Mutational analysis of an antibody Fv against Omega-protein

The site on Omega-protein from Gammaproteobacteria posed a problem of mixed chemistry. It consisted mostly of loops, in which acidic, basic and apolar side chains lay close together, and a binder covering such a surface must compensate polar groups for the water they lose. All structures and outcomes described here were model predictions, not experimental results.

Target sequence: MDPVQMPELICETVEDHYVLRDGASGMFLAASKFPRNRETRAPYIEELLPHKSEIDPKYNFLMEAPLEDDAGNKTLVRFSRKTKEQYVQTEIDKKATGWKAYHEGGKWVVTKPEKKKAVKKKSPVKKKAKKKVAKKAARKTSVP

Starting Fv: VH: QVQLVQSGAEVKKPGSSVKVSCKASGYTFLSNESHWVRQAPGQGLEWMGWITHFNGETQYNEKFKGRVTITADKSTSTAYMELSSLRSEDTAVYYCARYQGDRKYWGQGTTVTVSS VL: DIQMTQSPSSLSASVGDRVTITCKASQNIDFWLAWYQQKPGKAPKSLISSDYSLQSGVPSRFSGSGSGTDFTLTISSLQPEDFATYFCQQNVNRRYTFGQGTKVEIK

Predicted starting complex, target first:
């Protein structure tokens, strides 16, 4: 895949931007000023959508993945060394939440973390929870 | 042609607030971040803060924390900066900026005059 | 925050002169510094990026140098259109700070 410039995606530590590349483990973002800036990260699925026409069609299945988990965290691309497959998960503070989805049999199948009993008071979380299974990533690929 | 278009000039009294808008128009592969920079008459540039349009995350210059609020509307490609508790020292031209790669695109500036 | 100190605050020079403007960072910023030109009544314009490359349309008489804490903008042969104020900006840590500016006046 030819590198995809993503000047809208700013690096975390310095004022540089990302370029989408692929390798043996699938797609990743690398700093445009490599090797002077060596920052890399996984792309969020939502970050790929504006660039769909520039991305190798073999990755189209990833752009059909759920965009969010049940709590509204954004999904990002990861690679499983065990299965040699790309999948999506959500993270908070760079730590996996345990929510994951895999592309199996032509559709995305969600796995969720085991629930832990928490000693929490609580008011019901009043987030507009979207059932992930009922939501499709139906996004217009328009960039004005 | 890529443009950042800011709202018009404002005259404000001390103690009031001002909210400036900055809309991106034209080609939109601009950064998902909006930056705000101000310049008092005859003075240098002063970075105020930025917001990411992706998730609304903000970073503020400590000088303005507590008085500045930066917001964005991802669907309209518009960023807003609100500065409260205005003083005469806040008289300045306020610029928004977004960048593509290592190039910054700047709005035309919004003059805010604070006088009694 | 990282403070950026420019010198001189202003200067007057003749057409053809070599002009240097310095920028000093309060701590090591490696080479993560950019230069801007601002003409009266206009928004700033990017001049030199952190990799010392000239922005599109910037004449080759402009150059940047330095690393660490000490940086220099050089105009090798000053032209009348170079009347402007010049700013450095550090862009490490995403908490940007500008130098106070250097006003260049043509004699």

Residues were numbered sequentially along each chain, not by an antibody scheme. Fv residues are marked heavy or light, and each mutant was built on and compared with the incumbent, the best design up to that point.

1. Under heavy K104F/light Y52G, interaction with the target was predicted to be strongly disfavoured. Heavy Lys104 in CDR-H3 had formed a salt bridge with target Glu15, whereas light Tyr52 in CDR-L2 had only grazed target Arg36. The mutant could not be placed reliably. Loss of the charge pair was a plausible cause, although the flexibility introduced by glycine might also have mattered.

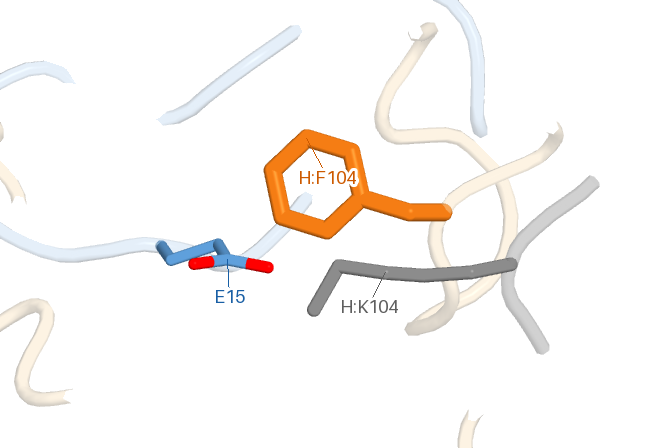
Heavy K104F beside target Glu15, with the old side chain in gray, the new one in orange and the target in blue. Here and below, any dashes link polar atoms that lie close in one sampled model; some don't hold up in repeat predictions, and the text doesn't count them.

2. With heavy K104L/light R94F, predicted binding became far worse. Leucine could not replace the salt bridge to target Glu15. Light Arg94 in CDR-L3 had lain against target Ile10 and Thr13 and hydrogen-bonded to the backbone of target Cys11. No dependable complex emerged, and either exchange of a cation for a hydrophobic group could have been responsible.

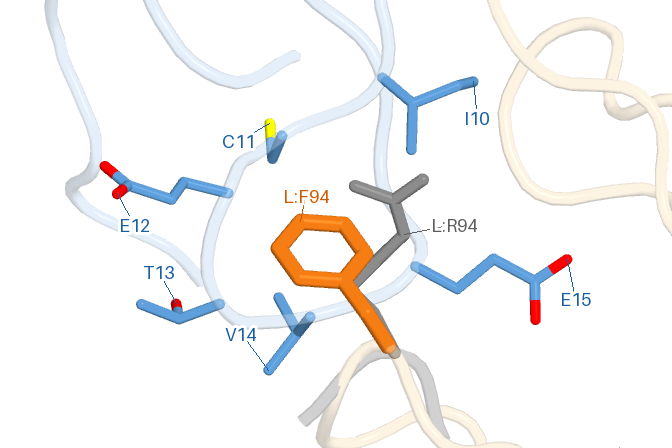
Light R94F, laid onto the earlier design's pose, with target Ile10 through Glu15.

3. Heavy L30K/light D51R was likely a large setback. Heavy Leu30 in CDR-H1 had made marginal contact with target Glu8, and light Asp51 in CDR-L2 had rested against target Lys33. The new contacts were too uncertain to assign. An arginine facing that lysine would be expected to repel it, but this mutation was not tested alone.

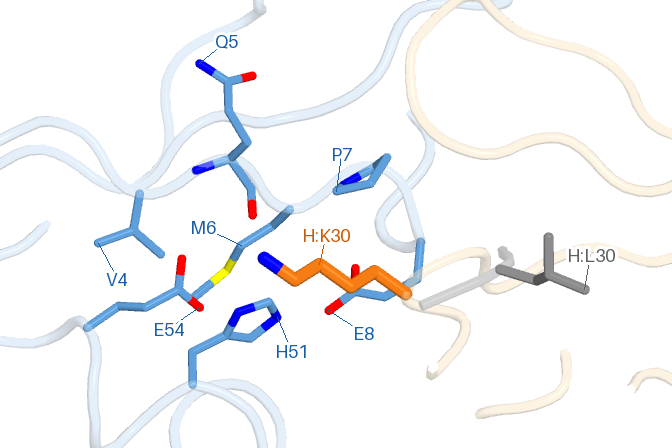
Heavy L30K, laid onto the earlier design's pose, near target Pro7, Glu8, His51 and Glu54.

4. Under heavy K104R/light F31I, the modelled interaction was favoured. Heavy Arg104 kept the salt bridge with target Glu15 and also packed against it, as its broad guanidinium group might allow. In CDR-L1, light Ile31 contacted target Arg36 as the phenylalanine had. The pose shifted, and light Asp30 gained a salt bridge to the same target arginine. Neither mutation could be credited separately, and both passed into the new incumbent.

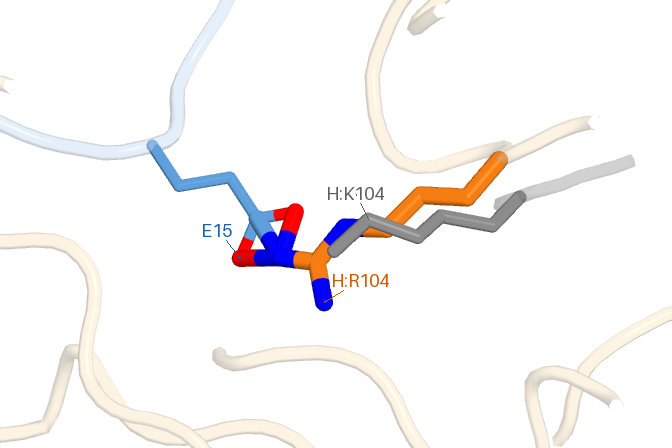
Heavy K104R with target Glu15.

5. For heavy S31G/R104F, computed binding fell sharply. Heavy Ser31 in CDR-H1 had scarcely reached target Glu8, while heavy Arg104 had supplied both packing and a countercharge to target Glu15. No reliable pose was found. Every mutant with an apolar residue at heavy 104 had now fared badly, which suggested a need for the cation, although each carried a second mutation.

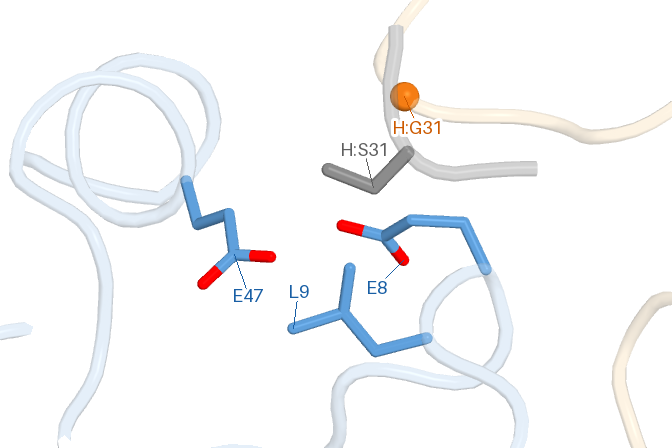
Heavy S31G, laid onto the earlier design's pose, with target Glu8, Leu9 and Glu47.

6. Heavy G101P was likely an improvement. In CDR-H3, heavy Gly101 had shared a backbone hydrogen bond with target Pro7; the proline instead packed against target Pro7 and His17. Light Arg94 gained contact with target Thr13 and a bond to the target Cys11 backbone, while light Asn91 now bonded to the target Glu15 backbone through its side chain rather than its main chain. The ring may have helped by adding surface and stiffening the loop. This mutant became the incumbent.

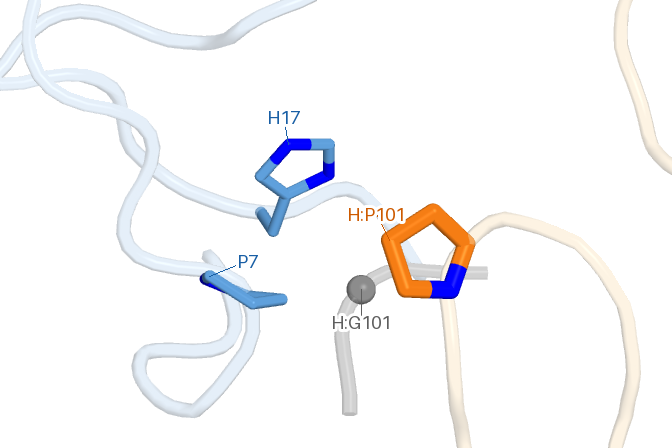
Heavy G101P with target Pro7 and His17.

7. Under heavy Y99F/light Y96F, interaction was predicted to be disfavoured. Heavy Tyr99 in CDR-H3 had contacted target Ile10 and Glu15, but phenylalanine kept only the latter. Light Tyr96 in CDR-L3 had packed against and hydrogen-bonded to target Glu15, which its replacement hardly reached. Light Arg94 also lost target Val14. One or both hydroxyls therefore appeared useful, with the lost bond to the glutamate offering the simplest explanation.

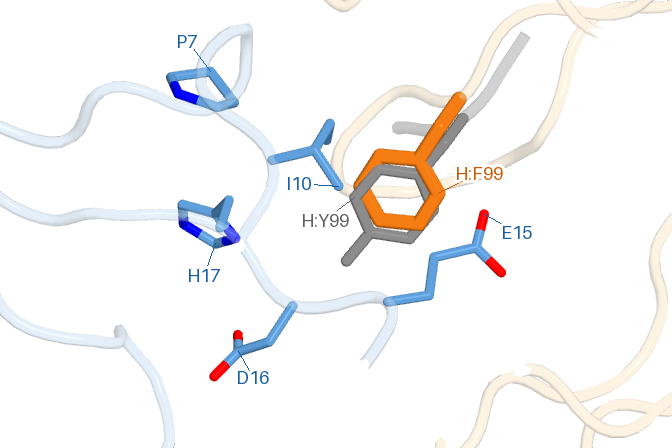
Heavy Y99F among target Pro7, Ile10, Glu15, Asp16 and His17.

8. With heavy Y99M/light D51E, modelled binding worsened. Heavy Met99 still lay against target Ile10 and Glu15. Light Glu51 remained in contact with target Lys33 but lacked the salt bridge that aspartate made in the incumbent. Elsewhere, heavy Phe29 gained target Pro7, light Asn91 reverted to its main-chain bond, and light Arg94 lost target Val14. The longer acid may have misplaced its charge, although removal of the tyrosine could also have contributed.

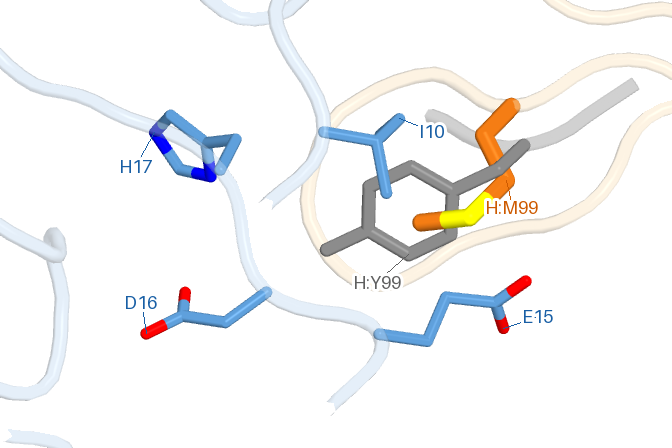
Heavy Y99M with target Ile10, Glu15, Asp16 and His17.

9. Light R94K was likely neutral. Like arginine, lysine bonded to the backbone of target Cys11 and ran along target Glu12, Thr13 and Val14. A main-chain bond with target Thr13 disappeared, while heavy Tyr99 gained contact with target His17. Either long cation thus seemed to suit this loop, and the incumbent kept its arginine.

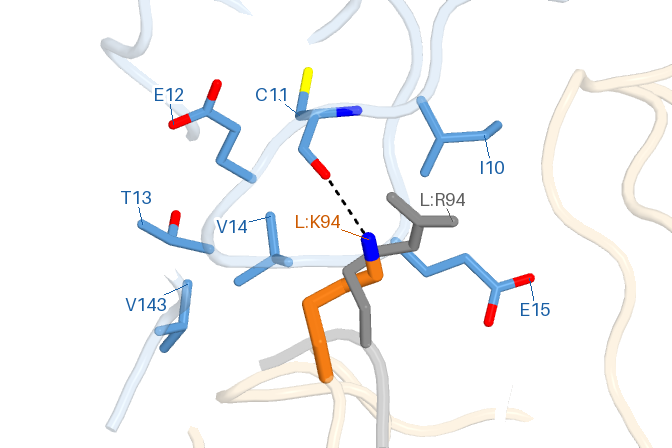
Light R94K alongside target Ile10 through Glu15.

10. Under heavy E33D/light D30L, the computed interaction was strongly disfavoured. Shortening heavy Glu33 in CDR-H1 left only a glancing contact with target Ile10. Light Leu30 gave up the salt bridge to target Arg36 and found no stable partner. As the pose shifted, heavy Asn32 lost its backbone bond with target Glu8, heavy Phe54 left target Tyr44, and light Arg94 lost its bond to target Cys11. This mutant alone could not show which mutation drove the disruption.

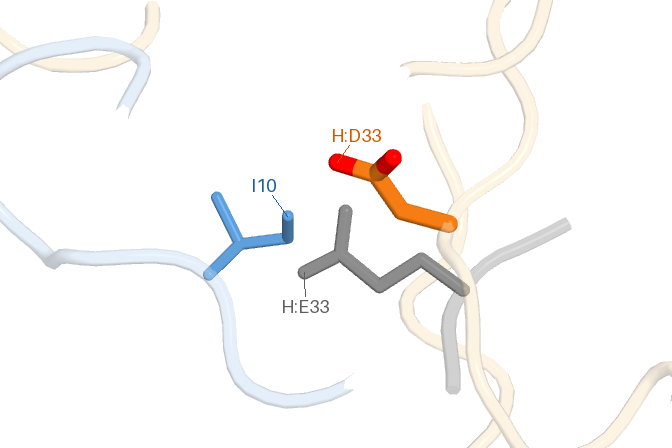
Heavy E33D with target Ile10.

11. In the case of heavy N32F/F54Q, predicted binding declined. Heavy Phe32 in CDR-H1 still touched target Glu8, but without the backbone hydrogen bond made by asparagine. In CDR-H2, heavy Phe54 had packed against target Tyr44, Glu46 and Lys74, whereas glutamine merely brushed target Glu8, Leu9 and Glu47. Both the lost bond and the lost aromatic packing were plausible costs.

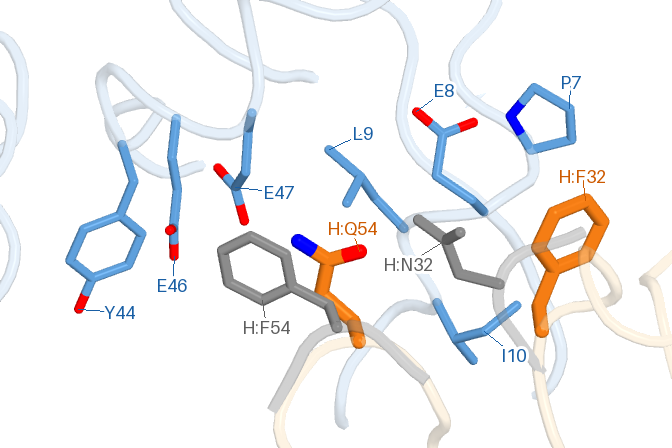
Heavy N32F/F54Q with target Pro7 through Ile10, Tyr44, Glu46 and Glu47.

12. Heavy F54N/light R94Q was likely a setback. In a shifted pose, heavy Asn54 lacked the phenylalanine's contacts and only skimmed target Val143 and Pro144. Light Gln94 bonded to the target Glu12 backbone and contacted target Glu12 and Arg139, abandoning target Cys11, Thr13 and Val14. Heavy Phe29 gained target Pro7, and light Asn91 a main-chain bond with target Glu15. These gains apparently did not offset the loss of the ring, the cation or both.

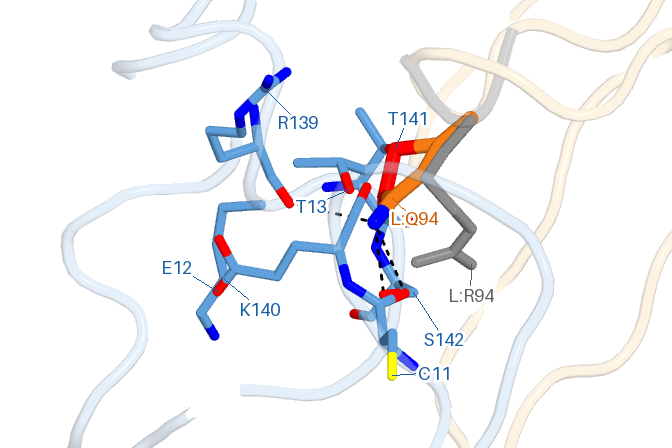
Light R94Q, with the old binder laid onto the new pose, near target Cys11, Glu12, Thr13 and Arg139.

13. Under heavy S31R, interaction was predicted to be strongly disfavoured. Heavy Ser31 had packed against target Ile10 in the incumbent; arginine instead contacted target Glu8 and formed a salt bridge with it. The pose moved, however, and heavy Asn32 lost its backbone bond to that same glutamate. The bulky side chain seemed to have gained a charge pair at the expense of a more valuable close fit between backbones.

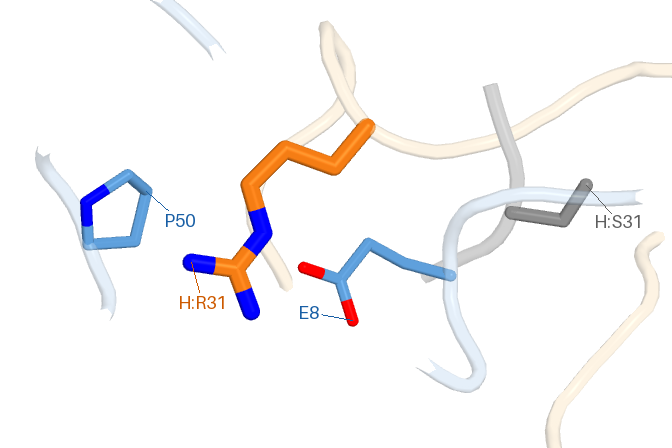
Heavy S31R, with the old binder laid onto the new pose, near target Glu8 and Pro50.

14. With heavy Y99R/light D51A, expected binding weakened. Heavy Arg99 retained contact with target Ile10 and Glu15, added a salt bridge to the latter, and both touched target Asp16 and bonded to its backbone. Light Asn91 also gained a bond to target Glu15. Against this, light Ala51 lost the packing and salt bridge with target Lys33, and light Arg94 lost target Cys11, Thr13 and Val14. The light-chain losses appeared to outweigh the gains, though the two mutations could not be separated.

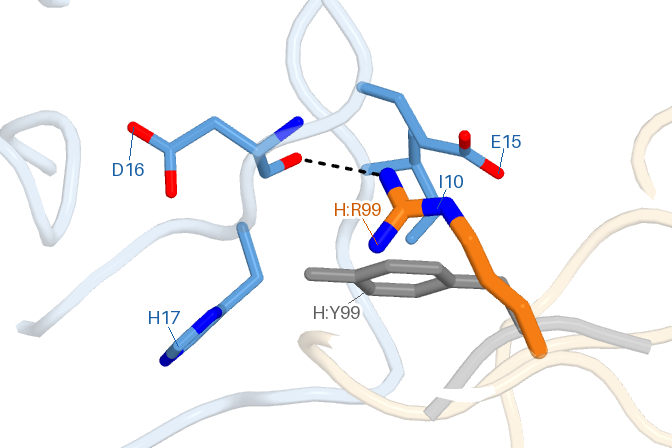
Heavy Y99R with target Ile10, Glu15, Asp16 and His17.

15. Heavy E33D alone likely made little difference. Packing against target Ile10 again dwindled to a slight touch, and the incumbent was retained. This tolerance implied that the large decline in mutant 10 arose from light D30L, which removed the salt bridge to target Arg36, or from the two mutations in combination.

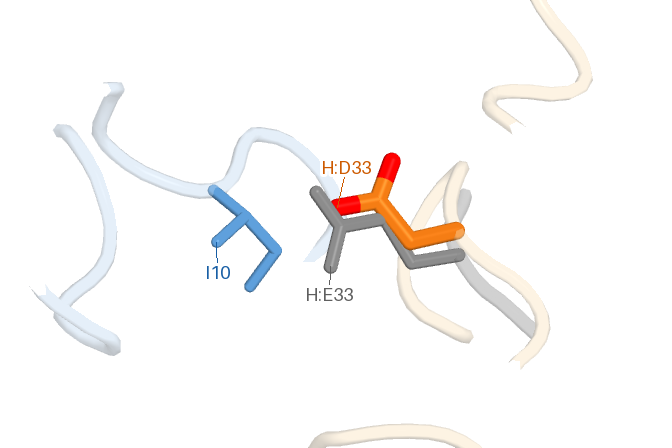
Heavy E33D beside target Ile10.

16. Under heavy G56W/Q100H, the modelled interaction was favoured. Heavy 56 in CDR-H2 made no persistent target contact as either glycine or tryptophan. In CDR-H3, heavy His100 packed against target Pro7, which glutamine had only grazed. Heavy Phe29 also gained target Pro7, and heavy Phe54 gained target Glu47. Closer packing around the proline was a plausible explanation; direct contacts suggested no role for the tryptophan, but one could not be excluded. Both mutations were kept.

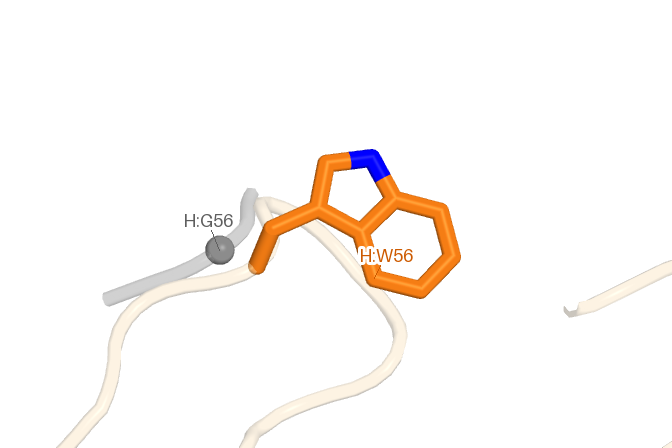
Heavy G56W, with no target residue close enough to be drawn.

Mutant 16 was the best design overall. It carried heavy G56W/Q100H/G101P/K104R and light F31I, had a confidently modelled interface, and was predicted to be far better than the starting Fv.

Final Fv: VH: QVQLVQSGAEVKKPGSSVKVSCKASGYTFLSNESHWVRQAPGQGLEWMGWITHFNWETQYNEKFKGRVTITADKSTSTAYMELSSLRSEDTAVYYCARYHPDRRYWGQGTTVTVSS VL: DIQMTQSPSSLSASVGDRVTITCKASQNIDIWLAWYQQKPGKAPKSLISSDYSLQSGVPSRFSGSGSGTDFTLTISSLQPEDFATYFCQQNVNRRYTFGQGTKVEIK

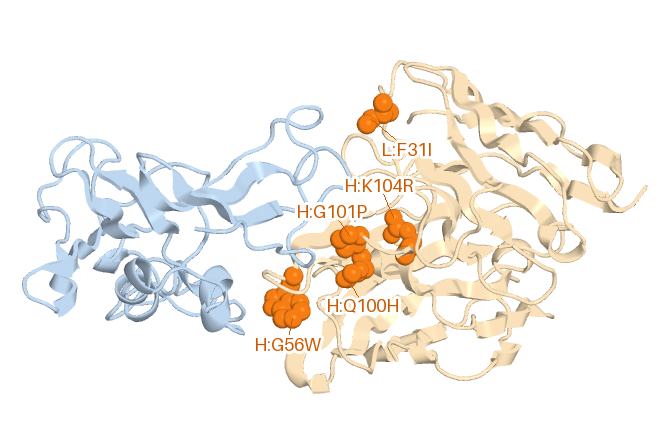
The whole final complex, with the target in pale blue, the binder in pale orange and side chains that differ from the start as orange spheres.

Taken together, the predictions favoured a binder that matched the target's charges locally. Target Glu15 was best served by a cation at heavy 104, arginine in the best design, together with heavy Tyr99 and hydrogen bonds from light Asn91 and Tyr96. Target Arg36 and Lys33 were matched by aspartates at light 30 and 51, with light Ile31 and Trp32 packing alongside. At light 94, either arginine or lysine suited the target loop from Cys11 to Val14.

The predictions also favoured rings around target Pro7, supplied by heavy Phe29, His100 and Pro101; of these, only the proline's benefit was isolated. An aromatic residue at heavy 54 covered the patch around target Tyr44, and serine at heavy 31 appeared to leave room for the backbone bond between heavy Asn32 and target Glu8. Arginine at heavy 31 was disfavoured even though it made a salt bridge. On the less certain evidence of paired mutations, the changes to avoid were apolar residues at heavy 104 or light 30, uncharged residues at light 94, replacement of light Asp51 or heavy Asn32, amides at heavy 54, and loss of the tyrosines facing target Glu15.